Substitutions in a minibinder against HI_1314

The target is the probable endopeptidase HI_1314 from Pasteurellaceae.

Target sequence: MKVYKSFLIATASLFLFACSSFQNDDYAMNYKGQIGEPIMAIAMLSEQQHEWAGTPYVLGGVSRRGVDCSGFVQKTFFDRFNLRLPRSTVEQANYGKHVRKEDIQTGDLIFFKTGRGPNGYHVGIYVKEDKFLHASTRGGVVYSSMNNPYWSKAFWQVRRI

Starting binder: ERLRGLSLEELIRRFRRAARRRGVDAEELLRRLRSDGSENEERFRRFLAAFLERDERRRRRRQ

The predicted pose of the binder on its target:
């Protein structure tokens, strides 16, 4: 009985020690996600919006002279995070892992079924405070709100890269 | 280039200036750093240095 209790205590201590080490590694790995530290990601996306403001929507475009929604996402991830994403919205919608809407974080891709553009889909990049950065068909590169009735109704899914 | 030798005050001044040029709200980011758990000076220094180093690399690539 005493030896059995001492064995369980030692086992629990080893488990707690291993969990502590594992938690420290997991914490570092979480910040080593492909886009990096979240506050830095906000800074990078804010700079992207500043630089690309006024860029018109152009189907198939990939430059500041004209860009479409998935082209803007692809260009942004390459320029700011050194990550290569697929070109099309449909491919991006299957990339990374699914995330619940309420768990959305800076840098997640947010998808909509708008019925406009190729295949009727649209994509943007979540930044903060329920706002996402995207190349809008009406306004070019802008922020929009997830809580706007149009975007709320069109919401499809969230992906994390 | 000697960011490690700068006071925290000087790093913050440089951060604010670089952030303004890049369209980044410096005060919002500083608030988020504080509210994200710790006012640890080392954490502040790491963020500010990383931001300024990325700014320097970006500016050199554009030249």
């Amino acid at each position: 009985m005493k030896v059995y209790k001492s064995f369980l205590i030692a086992t629990a201590s080893l488990f707690l020690f291993a969990c502590s080490s594992f938690q420290n590694d997991d914490y570092a790995m979480n910040y080593k996600g492909q886009i990096g530290e979240p506050i830095m990601a906000i800074a990078m996306l804010s700079e992207q919006q500043h630089e690309w403001a006024g860029t018109p929507y152009v189907l198939g475009g990939v430059s500041r002279r004209g860009v479409d929604c998935s082209g803007f996402v692809q260009k942004t991830f390459f320029d700011r995070f050194n990550l290569r994403l697929p070109r099309s919205t449909v491919e991006q919608a299957n990339y990374g892992k699914h995330v619940r809407k309420e768990d959305i974080q800076t840098g997640d891709l947010i998808f909509f079924k708008t019925g406009r553009g190729p295949n009727g889909y649209h994509v943007g990049i979540y930044v903060k405070e329920d706002k996402f950065l995207h190349a809008s068909t009406r306004g070019g590169v802008v922020y929009s709100s997830m809580n706007n009735p149009y975007w709320s109704k069109a919401f499809w899914q969230v992906r994390r890269i | 280039e000697r960011l490690r030798g700068l006071s925290l005050e000087e790093l913050i001044r440089r951060f604010r200036r670089a952030a303004r040029r890049r369209g980044v709200d410096a005060e919002e980011l500083l608030r988020r750093l504080r509210s994200d758990g710790s006012e640890n000076e080392e954490r502040f220094r790491r963020f500010l240095a990383a931001f300024l180093e990325r700014d320097e690399r970006r500016r050199r690539r554009r030249q």

All structures and binding effects described here are predicted by computer, and none has been measured in a laboratory.

1. Q: Phe47, in the binder's third helix, rests against target Ile39 and Met40. Is Phe47 to Val a favourable change for binding? A: No, it is predicted to be strongly unfavourable. Val47 touches target Glu37 instead, while binder Arg43 gains a salt bridge to Glu37 and binder Arg62 loses one to target Glu51. Valine is probably too short to cover the hydrophobic pair.

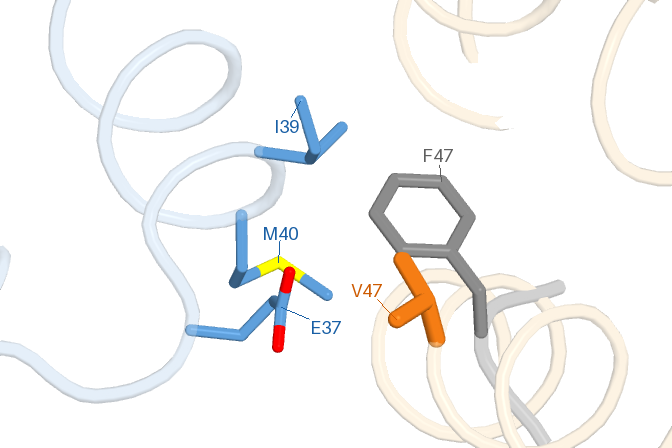
Phe47 to Val, with the old side chain in gray, the new one in orange, and target Glu37, Ile39 and Met40 in blue. The close-ups each come from a single predicted structure, whose polar contacts are dashed; some don't hold up in repeat predictions, and the text doesn't count them.

2. Q: If Phe47 to Leu replaces that same ring on target Ile39 and Met40, is the complex more or less stable? A: Much less stable, in the prediction. No reliable binding arrangement emerges. Since leucine is also hydrophobic, the site seems to need the ring's reach and broad face.

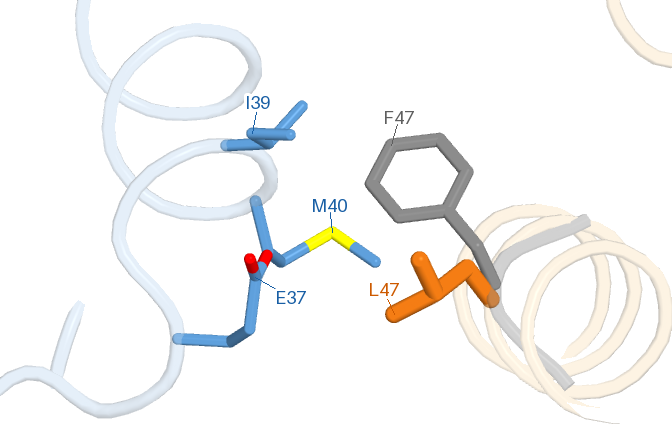
Phe47 to Leu, with target Glu37, Ile39 and Met40.

3. Q: Leu29, in the binder's second helix, nestles against target Ile39, Ile42 and Ala43. Is Leu29 to Tyr likely to make the binder stickier? A: No, it is expected to be far less sticky. The binder's placement becomes uncertain, perhaps because a bulky ring with a polar tip cannot fit this hydrophobic spot.

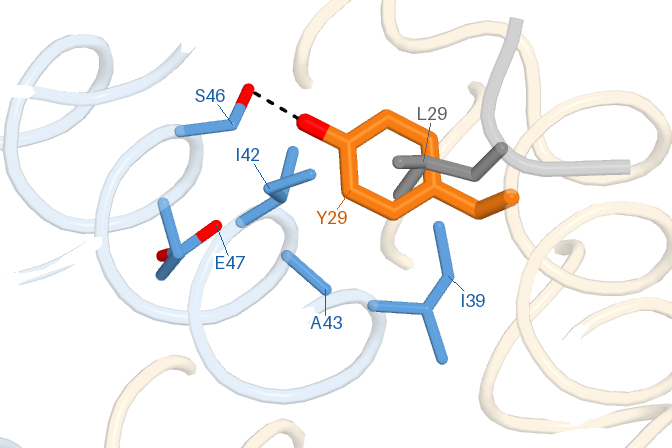
Leu29 to Tyr, with target Ile39, Ile42, Ala43, Ser46 and Glu47.

4. Q: Arg54, in the binder's third helix, lies against target Met44. With Arg54 to Met, does binding get stronger? A: No, predicted binding weakens. Met54 keeps that contact and adds target Gln34 and Met40, so the contacts do not explain the loss. Touching more residues is no guarantee of a better design.

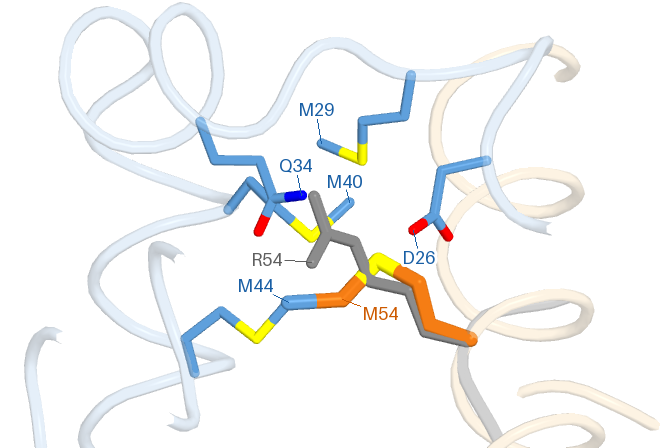
Arg54 to Met, with target Gln34, Met40 and Met44 among the residues shown.

5. Q: Binder Leu29 sits on target Ile39, Ile42 and Ala43. Is Leu29 to Arg a favourable change? A: No, it is computed to be very unfavourable. There is no dependable pose to inspect, but burying a charge among nonpolar side chains is usually costly, and that is the likely trouble.

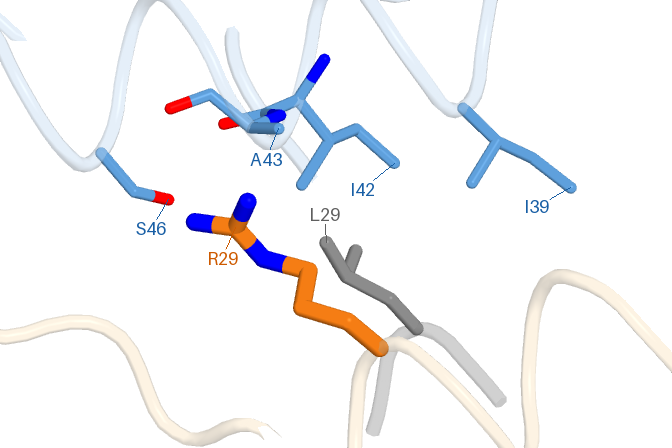
Leu29 to Arg, with target Ile39, Ile42, Ala43 and Ser46.

6. Q: Glu28, in the binder's second helix, leans on target Lys128 and forms a salt bridge with it, close to the like charge of target Glu129. Does Glu28 to Met leave the complex more or less stable? A: About equally stable, as modelled, so the baseline stays. Met28 contacts target Ile42 and Lys128, and binder Arg32 now also meets Lys128. Added packing and relief from repulsion may offset the lost bridge.

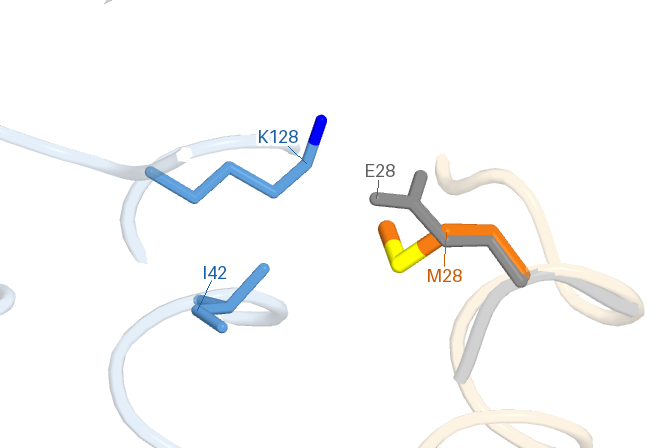
Glu28 to Met, with target Ile42 and Lys128.

7. Q: Arg32, in the binder's second helix, lies across target Ile39 and Ile42 and forms a salt bridge with Glu129. Is Arg32 to Leu likely to make the binder stickier? A: Yes, it is predicted to be stickier, and this variant becomes the baseline. Leu32 retains only the Ile39 contact, and binder Phe51 loses touch with target Met44, so contacts alone do not explain the gain. A compact nonpolar side chain may be easier to bury beside Ile39 than a flexible, charged one.

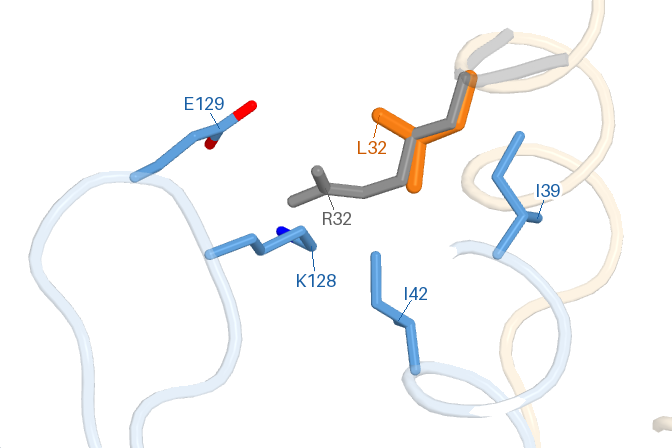
Arg32 to Leu, with target Ile39, Ile42, Lys128 and Glu129.

8. Q: Arg43, in the binder's third helix, only grazes target Glu37. With Arg43 to Lys, does binding get stronger? A: No, computed binding stays about the same, and the baseline keeps arginine. The binder shifts, and Lys43 makes no lasting target contact. There is apparently little to lose here.

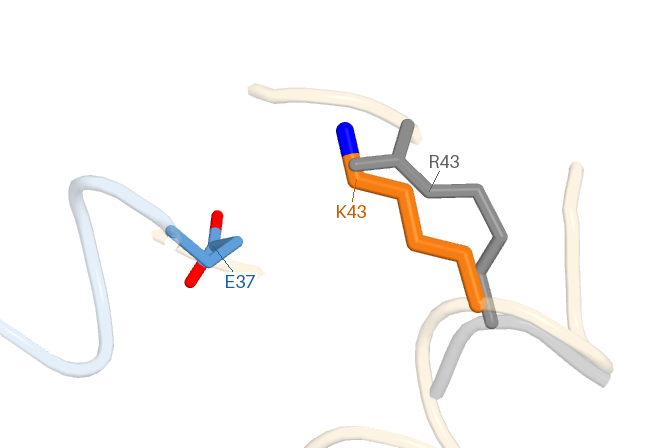
Arg43 to Lys, with target Glu37.

9. Q: In the baseline carrying Leu32, binder Leu29 touches target Ile42 and Ala43. Is Leu29 to Arg favourable in this setting? A: No, the prediction is again strongly unfavourable, with no trustworthy placement. Binder Arg32 is now gone, so the problem probably lies in the nonpolar site rather than in repulsion between neighbouring arginines.

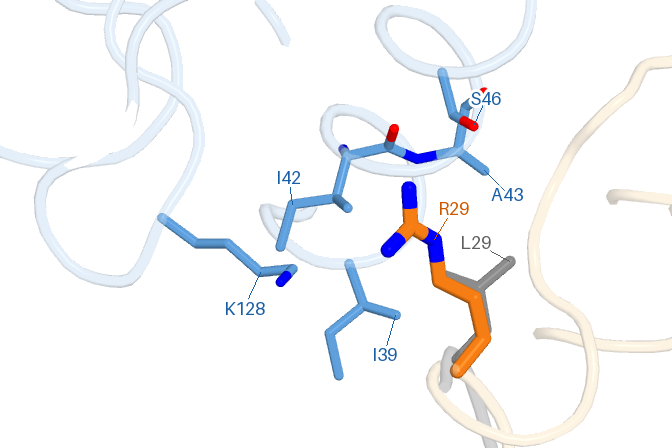
Leu29 to Arg, with target Ile39, Ile42, Ala43, Ser46 and Lys128.

10. Q: Binder Arg43 has just its glancing contact with target Glu37. Does Arg43 to Ser make the complex more or less stable? A: Predicted stability is about equal, and the baseline stands. Ser43 has no consistent partner, while binder Phe51 regains target Met44. Neither length nor positive charge seems essential at this position.

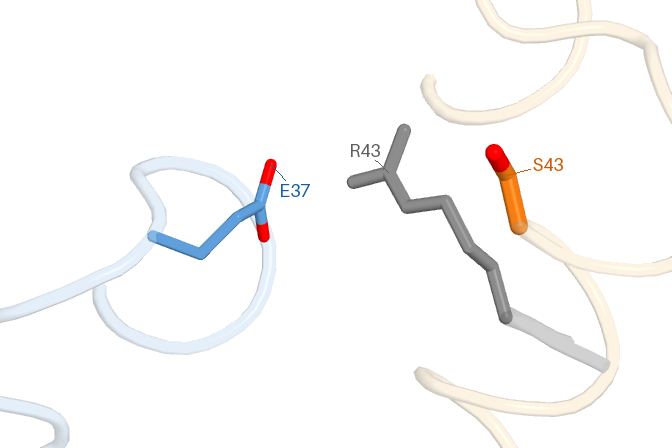
Arg43 to Ser, with target Glu37.

11. Q: Binder Leu32 rests on target Ile39. Is Leu32 to Tyr likely to make the binder stickier? A: No, it is expected to be less sticky. Tyr32 keeps Ile39, reaches target Lys128 and hydrogen-bonds to Glu129, and the binder changes position. Both arginine and tyrosine engage Glu129 yet trail leucine, which suggests that a compact hydrophobic fit matters more than that polar link.

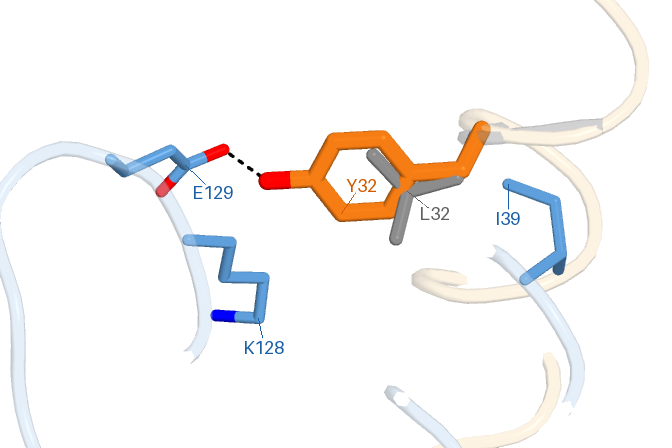
Leu32 to Tyr, with target Ile39, Lys128 and Glu129.

12. Q: Ala50, in the binder's third helix, just brushes target Met40. With Ala50 to Phe, does binding get stronger? A: No, modelled binding weakens greatly. Phe50 does press against Met40, but the binder moves, and its Arg54 ends up near the like charge of target Arg80. The rigid ring may wedge the helix out of a better position.

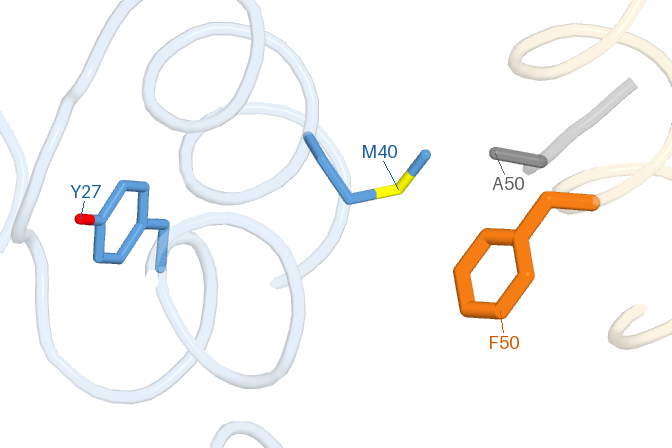
Ala50 to Phe, with target Tyr27 and Met40.

13. Q: Binder Glu28 still lies against target Lys128, pairing with its charge near target Glu129. Is Glu28 to Leu a favourable change? A: No, it is predicted to be unfavourable. Leu28 loses Lys128 and scarcely reaches Glu129. Unlike methionine on the earlier baseline, it seems to give up the salt bridge without any packing in return.

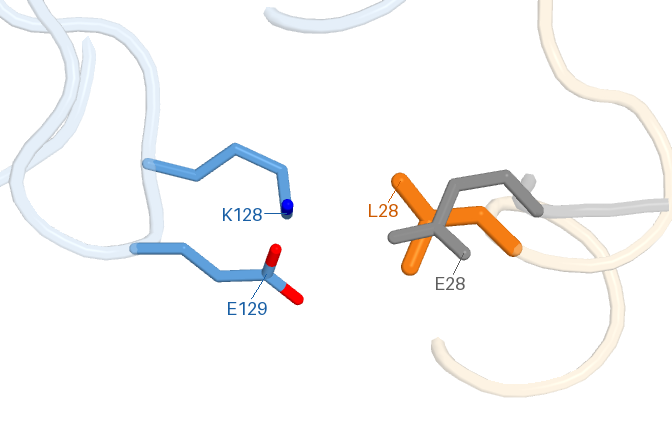
Glu28 to Leu, with target Lys128 and Glu129.

14. Q: Phe51, in the binder's third helix, covers target Met40 and Ala43. With Phe51 to Tyr, is the complex more or less stable? A: More stable, by prediction, and this variant becomes the baseline. In a shifted pose, Tyr51 keeps both contacts, adds target Met44 and Glu47, and hydrogen-bonds to Glu47. Binder Arg54 also reaches target Met40. The gain plausibly comes from preserving the ring's packing while giving the new hydroxyl a partner.

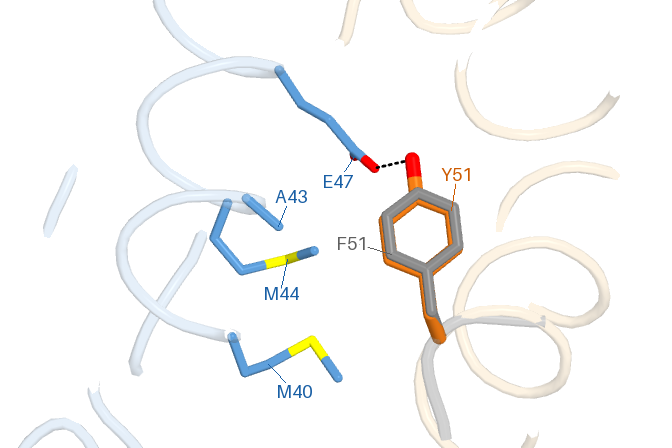
Phe51 to Tyr, with target Met40, Ala43, Met44 and Glu47.

15. Q: Glu9, in the binder's first helix, has no persistent contact with the target. Is Glu9 to Asp likely to make the binder stickier? A: No, predicted binding is essentially unchanged, and the baseline holds. The pose moves, but Asp9 finds no partner either. Shortening an acidic side chain outside the interface probably matters little.

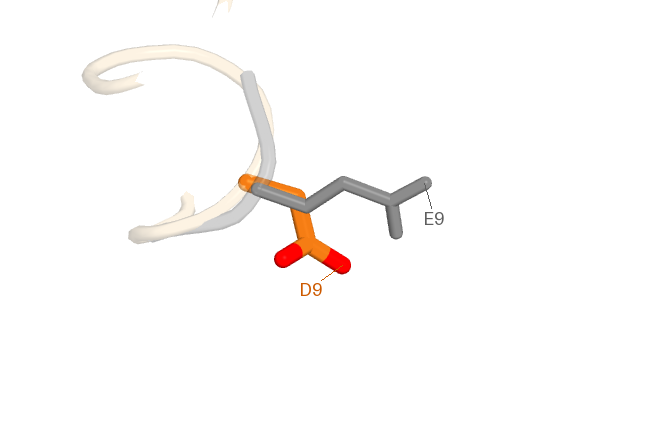
Glu9 to Asp, with no target residue near enough to show.

16. Q: Binder Ala50 lightly touches target Met40. With Ala50 to Gln, does binding get stronger? A: No, it is computed to stay about the same, so alanine remains. Gln50 likewise only skims Met40. Its flexible chain can presumably avoid the crowding that a phenylalanine ring cannot.

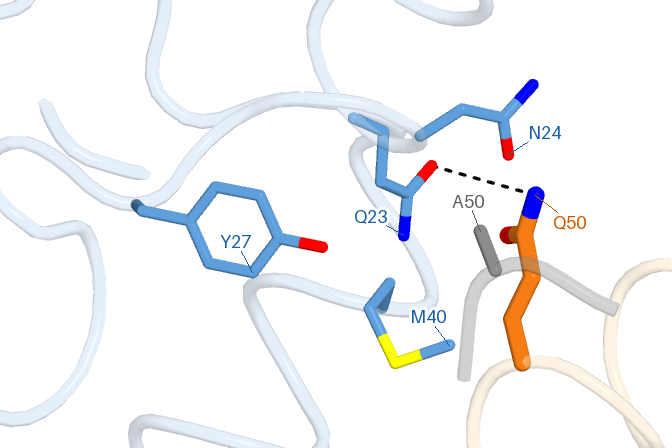
Ala50 to Gln, with target Gln23, Asn24, Tyr27 and Met40.

17. Q: Arg2, in a loop at the binder's N terminus, makes no regular target contact. Is Arg2 to Thr a favourable change? A: It is predicted to be neutral and is not carried forward. Thr2 also forms no lasting contact, which probably explains the indifference.

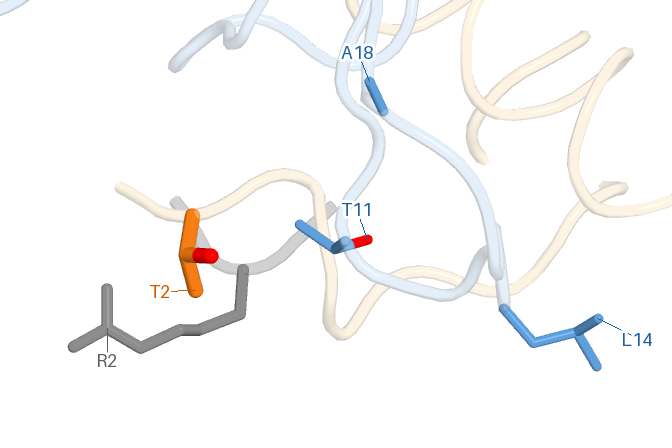
Arg2 to Thr, with target Thr11, Leu14 and Ala18.

The best design carries Arg32 to Leu and Phe51 to Tyr. It is predicted to bind far better than the starting binder, and its interface is modelled with confidence.

Final binder: ERLRGLSLEELIRRFRRAARRRGVDAEELLRLLRSDGSENEERFRRFLAAYLERDERRRRRRQ

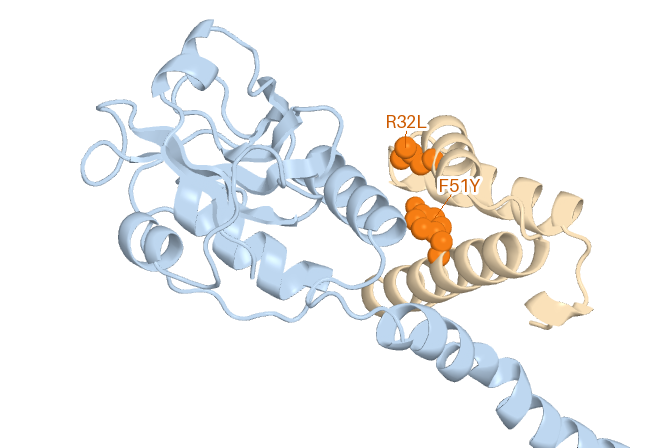
The whole final complex, with the target in pale blue, the binder in pale orange, and binder Leu32 and Tyr51 as orange spheres.

What does this target want from a binder? The predictions favour well-fitted nonpolar cover for its helical patch of Ile39, Met40, Ile42, Ala43 and Met44. On the binder, that means leucine at positions 29 and 32, phenylalanine at 47, and tyrosine at 51, whose hydroxyl can reach target Glu47. Binder Val24 and Leu33 also pack at the interface, though no variant tests them.

Around that core, the predictions favour arginine over methionine at binder position 54, and at 28 either a glutamate that pairs with target Lys128 or a methionine that packs against it. Binder Arg58 and Arg62 form modelled salt bridges with target Glu47 and Glu51, respectively, but their value is untested. Binder positions 2, 9 and 43 tolerate the substitutions tried, even though Arg43 pairs with target Glu37 in the final model.

The changes to avoid in the binder, according to the predictions, are smaller aliphatic residues at 47, arginine or tyrosine at 29 and 32, a bulky ring at 50, and leucine at 28. Extra contacts appear to help only when the side chain also suits the space around it.